The target is a response regulator transcription factor from Fulvivirga, or possibly one domain of it. Its site spans a helical patch of exposed hydrophobic side chains beside an arginine, and a broader surface where aromatic residues lie among basic and polar ones.

Target sequence: MANDTRLLIVEDDPNLGEVLNEYLRLKGFTTVLCRNGEEGGNAFAGGTFDLIILDIMMPKKDGLTLAREIRNTSQIPIIFLTARNQREDVITGLAAGADDYMVKPFSMEELLLRIKAILRRSAPVREDIFTEIKIGELLFNPLTRTLSNGKEGWNLTSRESDLLCLMAKNMNRITSRKQALTEIWGDDSYFNARSMDVYINKLRKHLKADNNLQIITVHGEGFKLVNLS

The starting design is a helical minibinder of 85 residues: NDEEDFVEKLMDIVSFYLNEYFEKGYDKKDLEELADEILDLIEMRPGPVDEVVEELVSDLEEGAGDDKLFREFIKVVKEKYKERQ

The predicted pose of the binder on its target:
Amino acid sequence: MANDTRLLIVEDDPNLGEVLNEYLRLKGFTTVLCRNGEEGGNAFAGGTFDLIILDIMMPKKDGLTLAREIRNTSQIPIIFLTARNQREDVITGLAAGADDYMVKPFSMEELLLRIKAILRRSAPVREDIFTEIKIGELLFNPLTRTLSNGKEGWNLTSRESDLLCLMAKNMNRITSRKQALTEIWGDDSYFNARSMDVYINKLRKHLKADNNLQIITVHGEGFKLVNLS
Amino acid sequence: NDEEDFVEKLMDIVSFYLNEYFEKGYDKKDLEELADEILDLIEMRPGPVDEVVEELVSDLEEGAGDDKLFREFIKVVKEKYKERQ
């Protein structure tokens, strides 16, 4: 049995809350439904969850405040539910640390797909979680997001680390642009692709610490991390 | 570091809205409001505002290449930031 994936649902609308709870239980999740941010905060503190579905607009404690409190102690994935009103709600939700958002009304099937995608991205690296990855003469630790030559070290951002991890798994082979965008950004949209190029170039600068390492652009296909030694 | 991770988050927000604008259309007011909201987020954060804005603009410029919408947004961010100083 897939271990119980536990979802915390914080939604003040009793009809939507019940529908979410029943649907996700039918799909095999263990769920806890809370009707406001205060209940949500208490449930989060008292339990263990794999993902939170959180309405932005709630009485007592709004979803934005709750997300900020959760981020003080946890990196648990958060999906915000929001009314399609103002860009401000989406911006503040994403800035508060949400992993995704859904505009009401939404289909339950769309929500399910987003939950699954987020949980797949958040899964820990299984076989090598305690092992640094050697890339040429450099040592890359994806858990701490650090790169080192044994004497000096430097930190990578989340995007840089995710990209390097993916390219290292494909060392000397092409990492497809579509795969990288879909796995790391969630989709291969035009402006996400332009953002990825920024982080590829930052990785090129970091990798200059080993003269034999290069990231080669393969036009129309993707990138290749190579060791020329 | 925390600053570079924050700039990554801002880049994600910008990319999300530029994709929306590209698909659904926009006017200059949309870009001005997004720029103001991004700058508000930066100013609300403790730490060096100027350095975060400079890093964001640098990353936006590198990502933009010759894309017209991206470059228009960068111009609006710079104008709004100058007005706030």

Structures and binding effects here are all model predictions, and experiments might show something different. Below, residues numbered up to 85 are the binder's, and all higher numbers are the target's.

Binder helix 1 runs past the target's R159, F191 and L94. Helix 2 faces R87 and I91, helix 3 follows R194, V198 and K202, and helix 4 meets F191 and R194. Each design is made from the parent, the best sequence up to that point, and compared with it.

The first design combines E8A, Y21F and E33D, and is a poorer predicted binder. In helix 1, E8 hydrogen-bonds to the target's T157 and the backbone of R159, whereas alanine only rests against Y199. In helix 2, the shorter D33 gives up the salt bridge to R87, a residue that position 21 merely grazes with either ring. The lost polar contacts are plausible causes, but their effects cannot be separated.

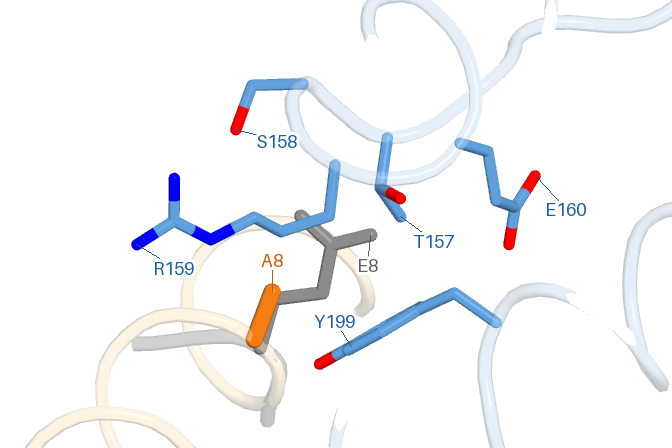
E8A, with the old side chain in gray, the new one in orange, and target residues including T157, R159 and Y199 in blue. Dashes in these pictures mark polar contacts in a single prediction; the discussion ignores those that don't recur across predictions.

Together, I13Y, E62D and D67E are predicted to impair binding. In helix 1, tyrosine trades I13's contact with the target's I91 for V90 and Y101, while keeping L94. In helix 3, D62 lacks glutamate's hydrogen bond to N201, and in the following loop E67 drops the bond to Y190. The E33 salt bridge to R87 also disappears, so no single loss can be blamed.

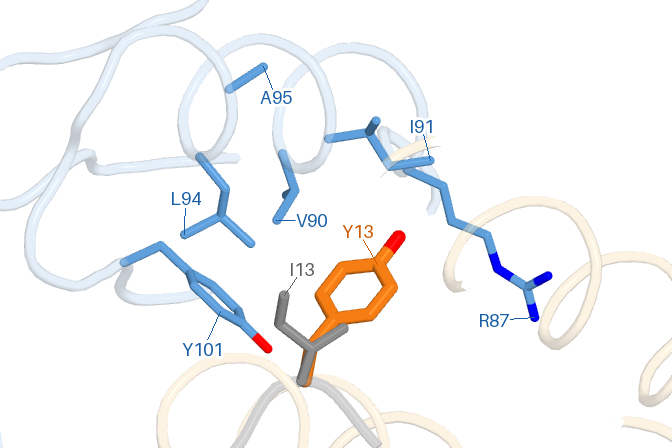
I13Y among the target's V90, I91, L94 and Y101.

Pairing N19I with E62T gives a far poorer predicted binder, for which no reliable bound arrangement emerges. In the parent, N19 of helix 1 hydrogen-bonds to the target's S189 and the backbone of F191, and E62 bonds to N201. Isoleucine has no polar group, threonine is short, and both are β-branched residues that helices tend to disfavor. Either replacement could be responsible.

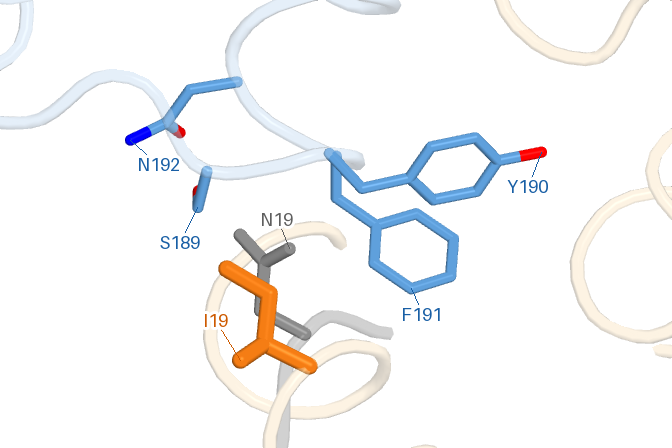
N19I beside the target's S189, Y190 and F191.

N19M with D59L is predicted to impair binding severely, and the binder again cannot be placed with confidence. Methionine removes the amide at 19, while leucine removes the helix 3 carboxylate that pairs with the target's K202. Leaving those polar partners unsatisfied may be the problem.

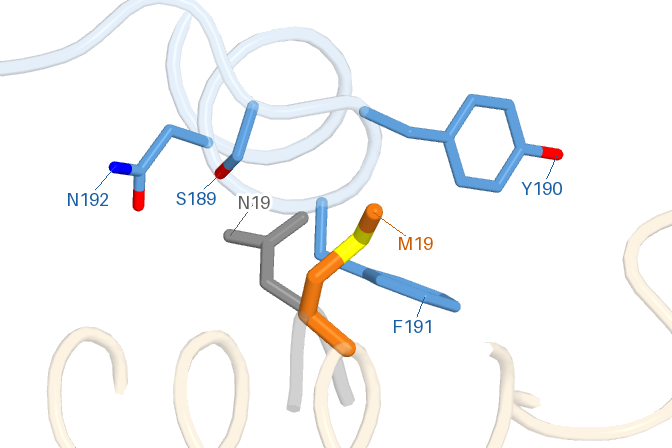
N19M with the target's S189, F191 and N192.

G63A, in helix 3, is predicted to improve binding. The backbone hydrogen bond to the target's R194 survives, and the new methyl group nestles against that arginine. Elsewhere, D12 gains a hydrogen bond to W185, although the salt bridge from E55 to K202 lapses. Alanine probably fills a small gap and steadies the helix better than flexible glycine. This design becomes the parent.

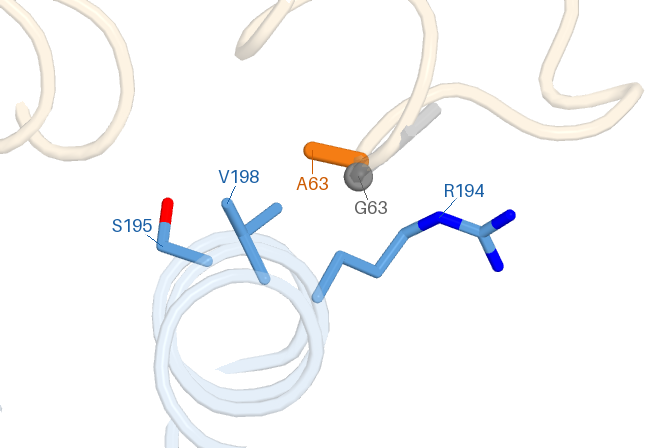
G63A next to the target's R194, S195 and V198.

E4D, I13V and S15L, all in helix 1, make a much poorer predicted binder. D4 only brushes the target's T157, and V13 keeps its contacts with I91 and L94. Leucine at 15 still touches F191 but cannot form serine's hydrogen bonds to that residue's backbone and to S195. Nearby, M11 loses S195, D12 loses W185 and N19 loses S189, as might happen if the bulkier side chain nudged the helix away.

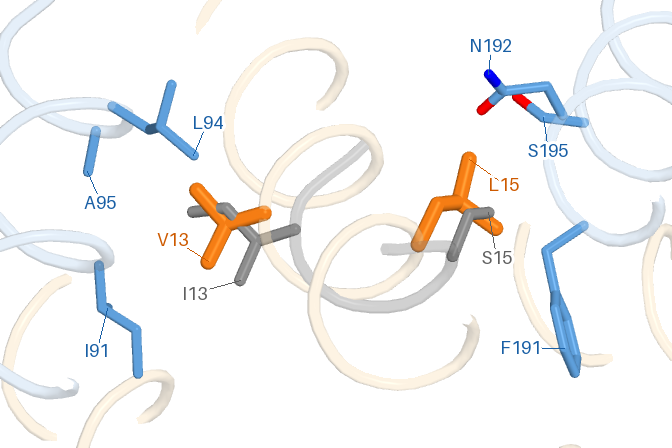
S15L and I13V with the target's I91, L94, F191 and S195.

S15A alone leaves predicted binding essentially unchanged, and the parent stays. Alanine also gives up serine's hydrogen bonds while remaining against the target's F191. Those bonds therefore look dispensable, and any harm from leucine is more likely a matter of size.

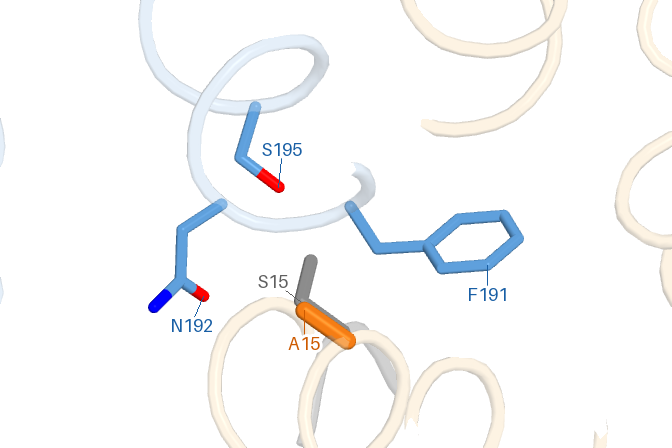
S15A beside the target's F191, N192 and S195.

With E4D by itself, predicted binding is about the same. Either acid lies against the target's T157. The replacement is not kept, but its neutrality points to S15L, I13V or their combination as the source of the earlier large loss.

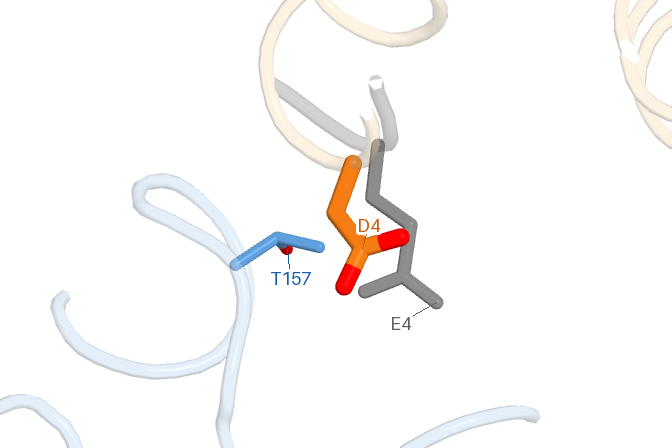
E4D and the target's T157.

F22Y, further along helix 1, makes no appreciable difference to predicted binding and is set aside. Both rings lean on the target's F191, and the added hydroxyl finds no hydrogen-bond partner on the target.

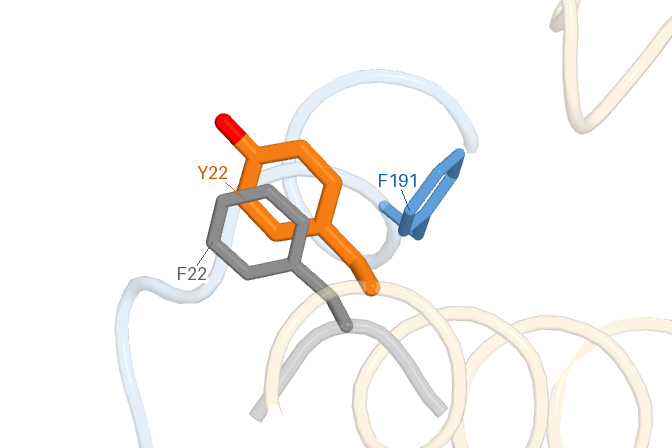
F22Y and the target's F191.

E8D yields a poorer predicted binder. Aspartate keeps the hydrogen bond to the target's T157 and adds one to Y199, but loses contact with R159, including its backbone. D12 also lets go of W185. Since the charge is unchanged, glutamate's reach seems to matter, which fits the earlier design carrying alanine here.

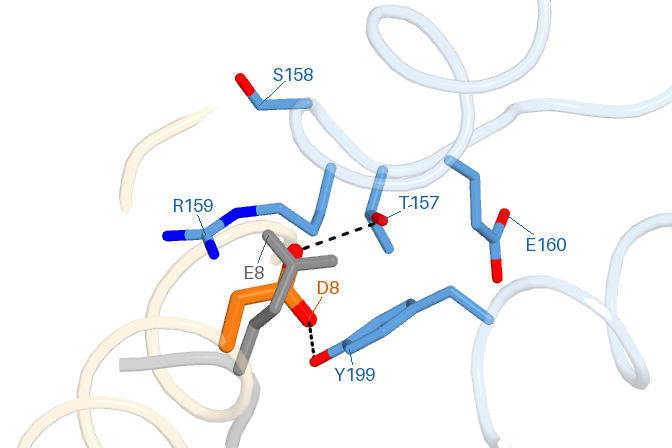
E8D among the target's T157, R159 and Y199.

The combination of E37D and D59E is predicted to impair binding greatly. In helix 2, D37 keeps the salt bridge to the target's R87 and the contact with I91, lying less closely against R87 but escaping the like charge of E88. E59 retains V198 and K202 and adds a hydrogen bond to Y199, while E55 regains its salt bridge. These contacts do not explain the result.

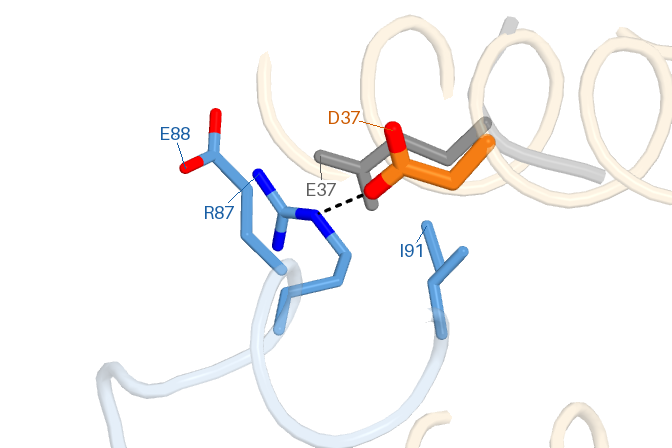
E37D near the target's R87, E88 and I91.

A63L produces a far poorer predicted binder, with no trustworthy model of the complex. Alanine sits directly against the target's R194, with its backbone close enough to hydrogen-bond. Taken with the glycine result, this suggests room for a methyl group but not for leucine.

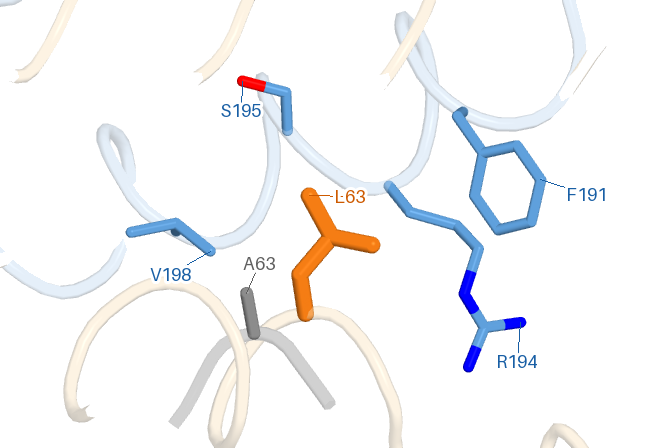
A63L with the target's F191, R194, S195 and V198.

E62M is predicted to impair binding. Methionine lies along the target's V198 and N201 but forfeits glutamate's hydrogen bond to N201, and the return of the E55 salt bridge does not compensate. A long side chain with a polar tip appears to suit this spot, consistent with the poorer designs carrying aspartate or threonine.

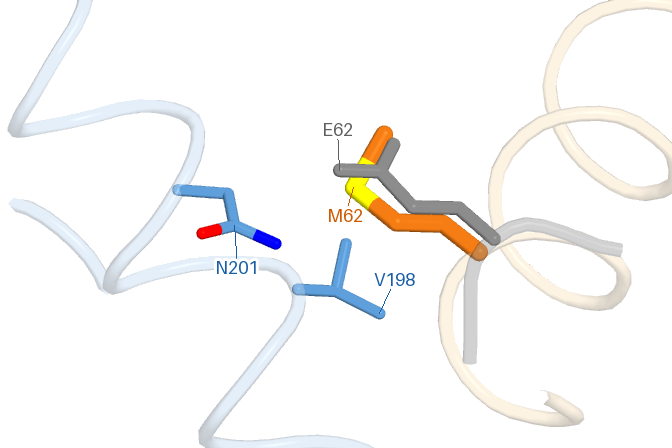
E62M beside the target's V198 and N201.

N1S together with N19Q gives a better predicted binder. The terminal residue goes from skimming the target's N155 to having no lasting contact. Glutamine at 19 gives up the hydrogen bond to S189, though it still touches that residue, and now bonds to the backbone of Y190 as well as F191. E55 again pairs with K202, while D67 leaves F191. The longer amide is the likelier contributor, offering bonds that isoleucine and methionine cannot, but it is not tested alone. Both replacements pass into the parent.

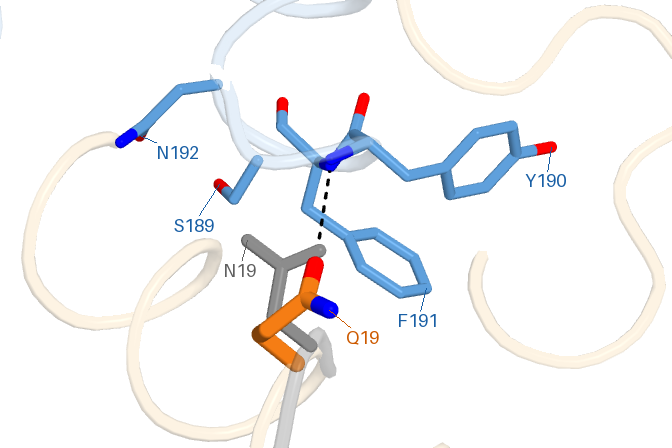
N19Q with the target's S189, Y190 and F191.

D5E, near the start of helix 1, has no clear effect on predicted binding. Glutamate preserves the salt bridge to the target's R145 and the hydrogen bond to the S158 backbone, exchanging contact with T157 for a further bond to S158. The trade seems even, and the parent keeps D5.

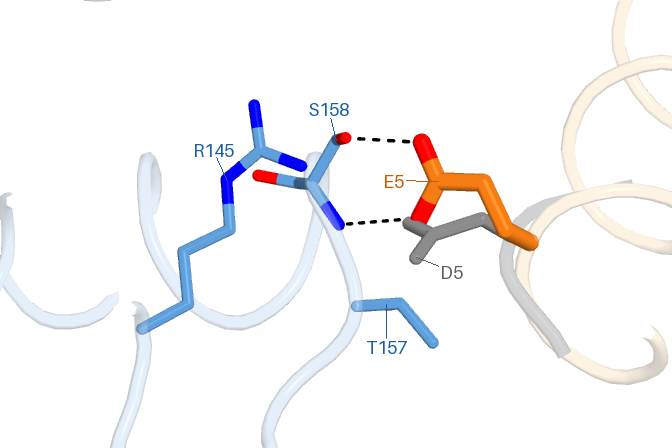
D5E among the target's R145, T157 and S158.

E37D on its own leaves predicted binding much as it was and is not adopted. The shorter acid still pairs with the target's R87 and touches I91. This casts suspicion on D59E in the earlier pair, although the parent has since changed and the two replacements may have interacted.

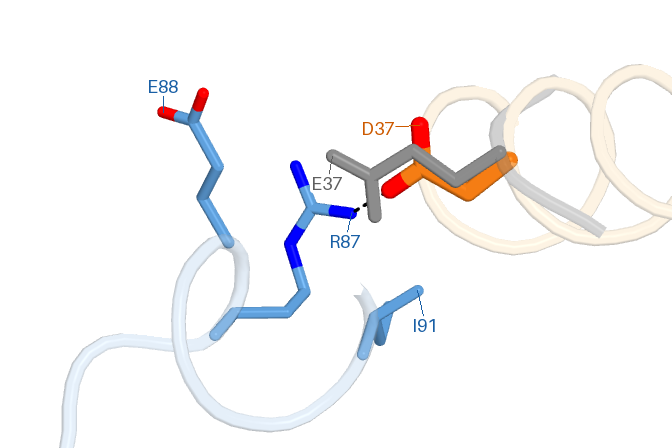
E37D with the target's R87, E88 and I91.

Combining D5E, S15A and F70M is predicted to improve binding. E5 makes the same contacts as when introduced alone. A15 loses the hydrogen bond to the target's S195 but now touches N192 as well as F191. In helix 4, M70 meets F191 and R194 just as phenylalanine does. Flexible methionine may fit more comfortably, and the other replacements were each neutral earlier, but the contacts do not settle whether F70M or the combination is responsible. All three are carried forward.

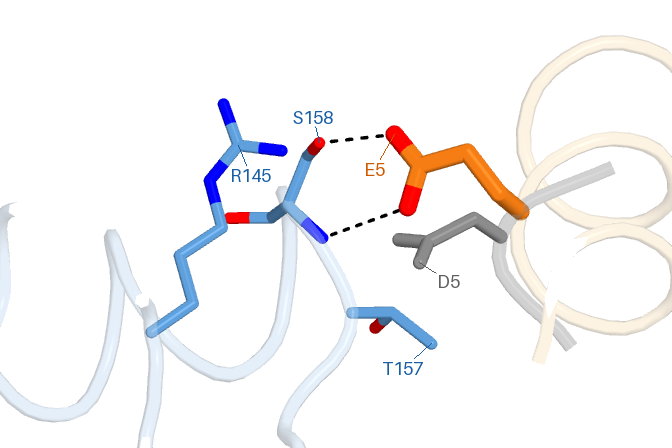
D5E beside the target's R145, T157 and S158.

A15P with F22Y makes a much poorer predicted binder. Y22 still rests on the target's F191, as does P15, but proline loses N192 and D12 loses its bond to W185. New contacts from E5, E8 and E62 do not make up for it. Proline lacks the backbone NH that a helix needs, and F22Y was neutral earlier, so distortion of helix 1 is the probable cause.

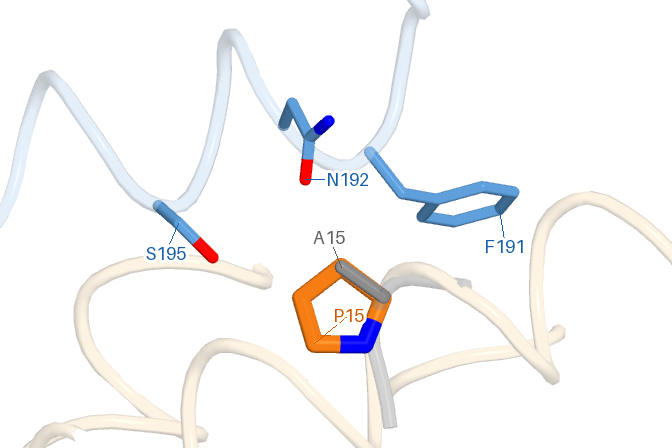
A15P with the target's F191, N192 and S195.

The best design overall carries N1S, D5E, S15A, N19Q, G63A and F70M. It is a far better predicted binder than the start, and its interface is modelled with confidence.

Final sequence: SDEEEFVEKLMDIVAFYLQEYFEKGYDKKDLEELADEILDLIEMRPGPVDEVVEELVSDLEEAAGDDKLMREFIKVVKEKYKERQ

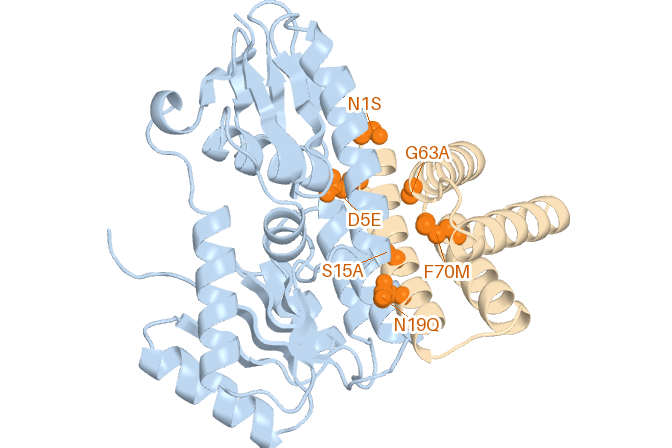
The final complex, with the target in pale blue, the binder in pale orange, and side chains that differ from the start as orange spheres.

The predictions favor a binder that surrounds the target's F191 with nonpolar side chains, here A15, L18, F22, L69 and M70, and covers the patch around I91 with I13, Y17 and L41. Position 63 does best with alanine against R194. Position 15 takes alanine or serine, and position 22 either phenylalanine or tyrosine.

Around these contacts, the predictions favor polar groups of the right length: glutamate at 8 for the target's T157 and R159 backbone, glutamate at 62 for N201, and an amide at 19, probably best as glutamine, for the backbone of Y190 and F191. Acids also face the target's basic residues, with position 5 at R145, D12 at R159, E33 and position 37 at R87, and E55 and D59 at K202. Positions 5 and 37 accept either acid.

The clearest things to avoid are leucine at 63, a shortened acid at 8 and methionine at 62. On evidence from combined replacements only, the predictions also disfavor leucine or proline at 15, hydrophobic residues at 19, and exchanging D59 for leucine or glutamate.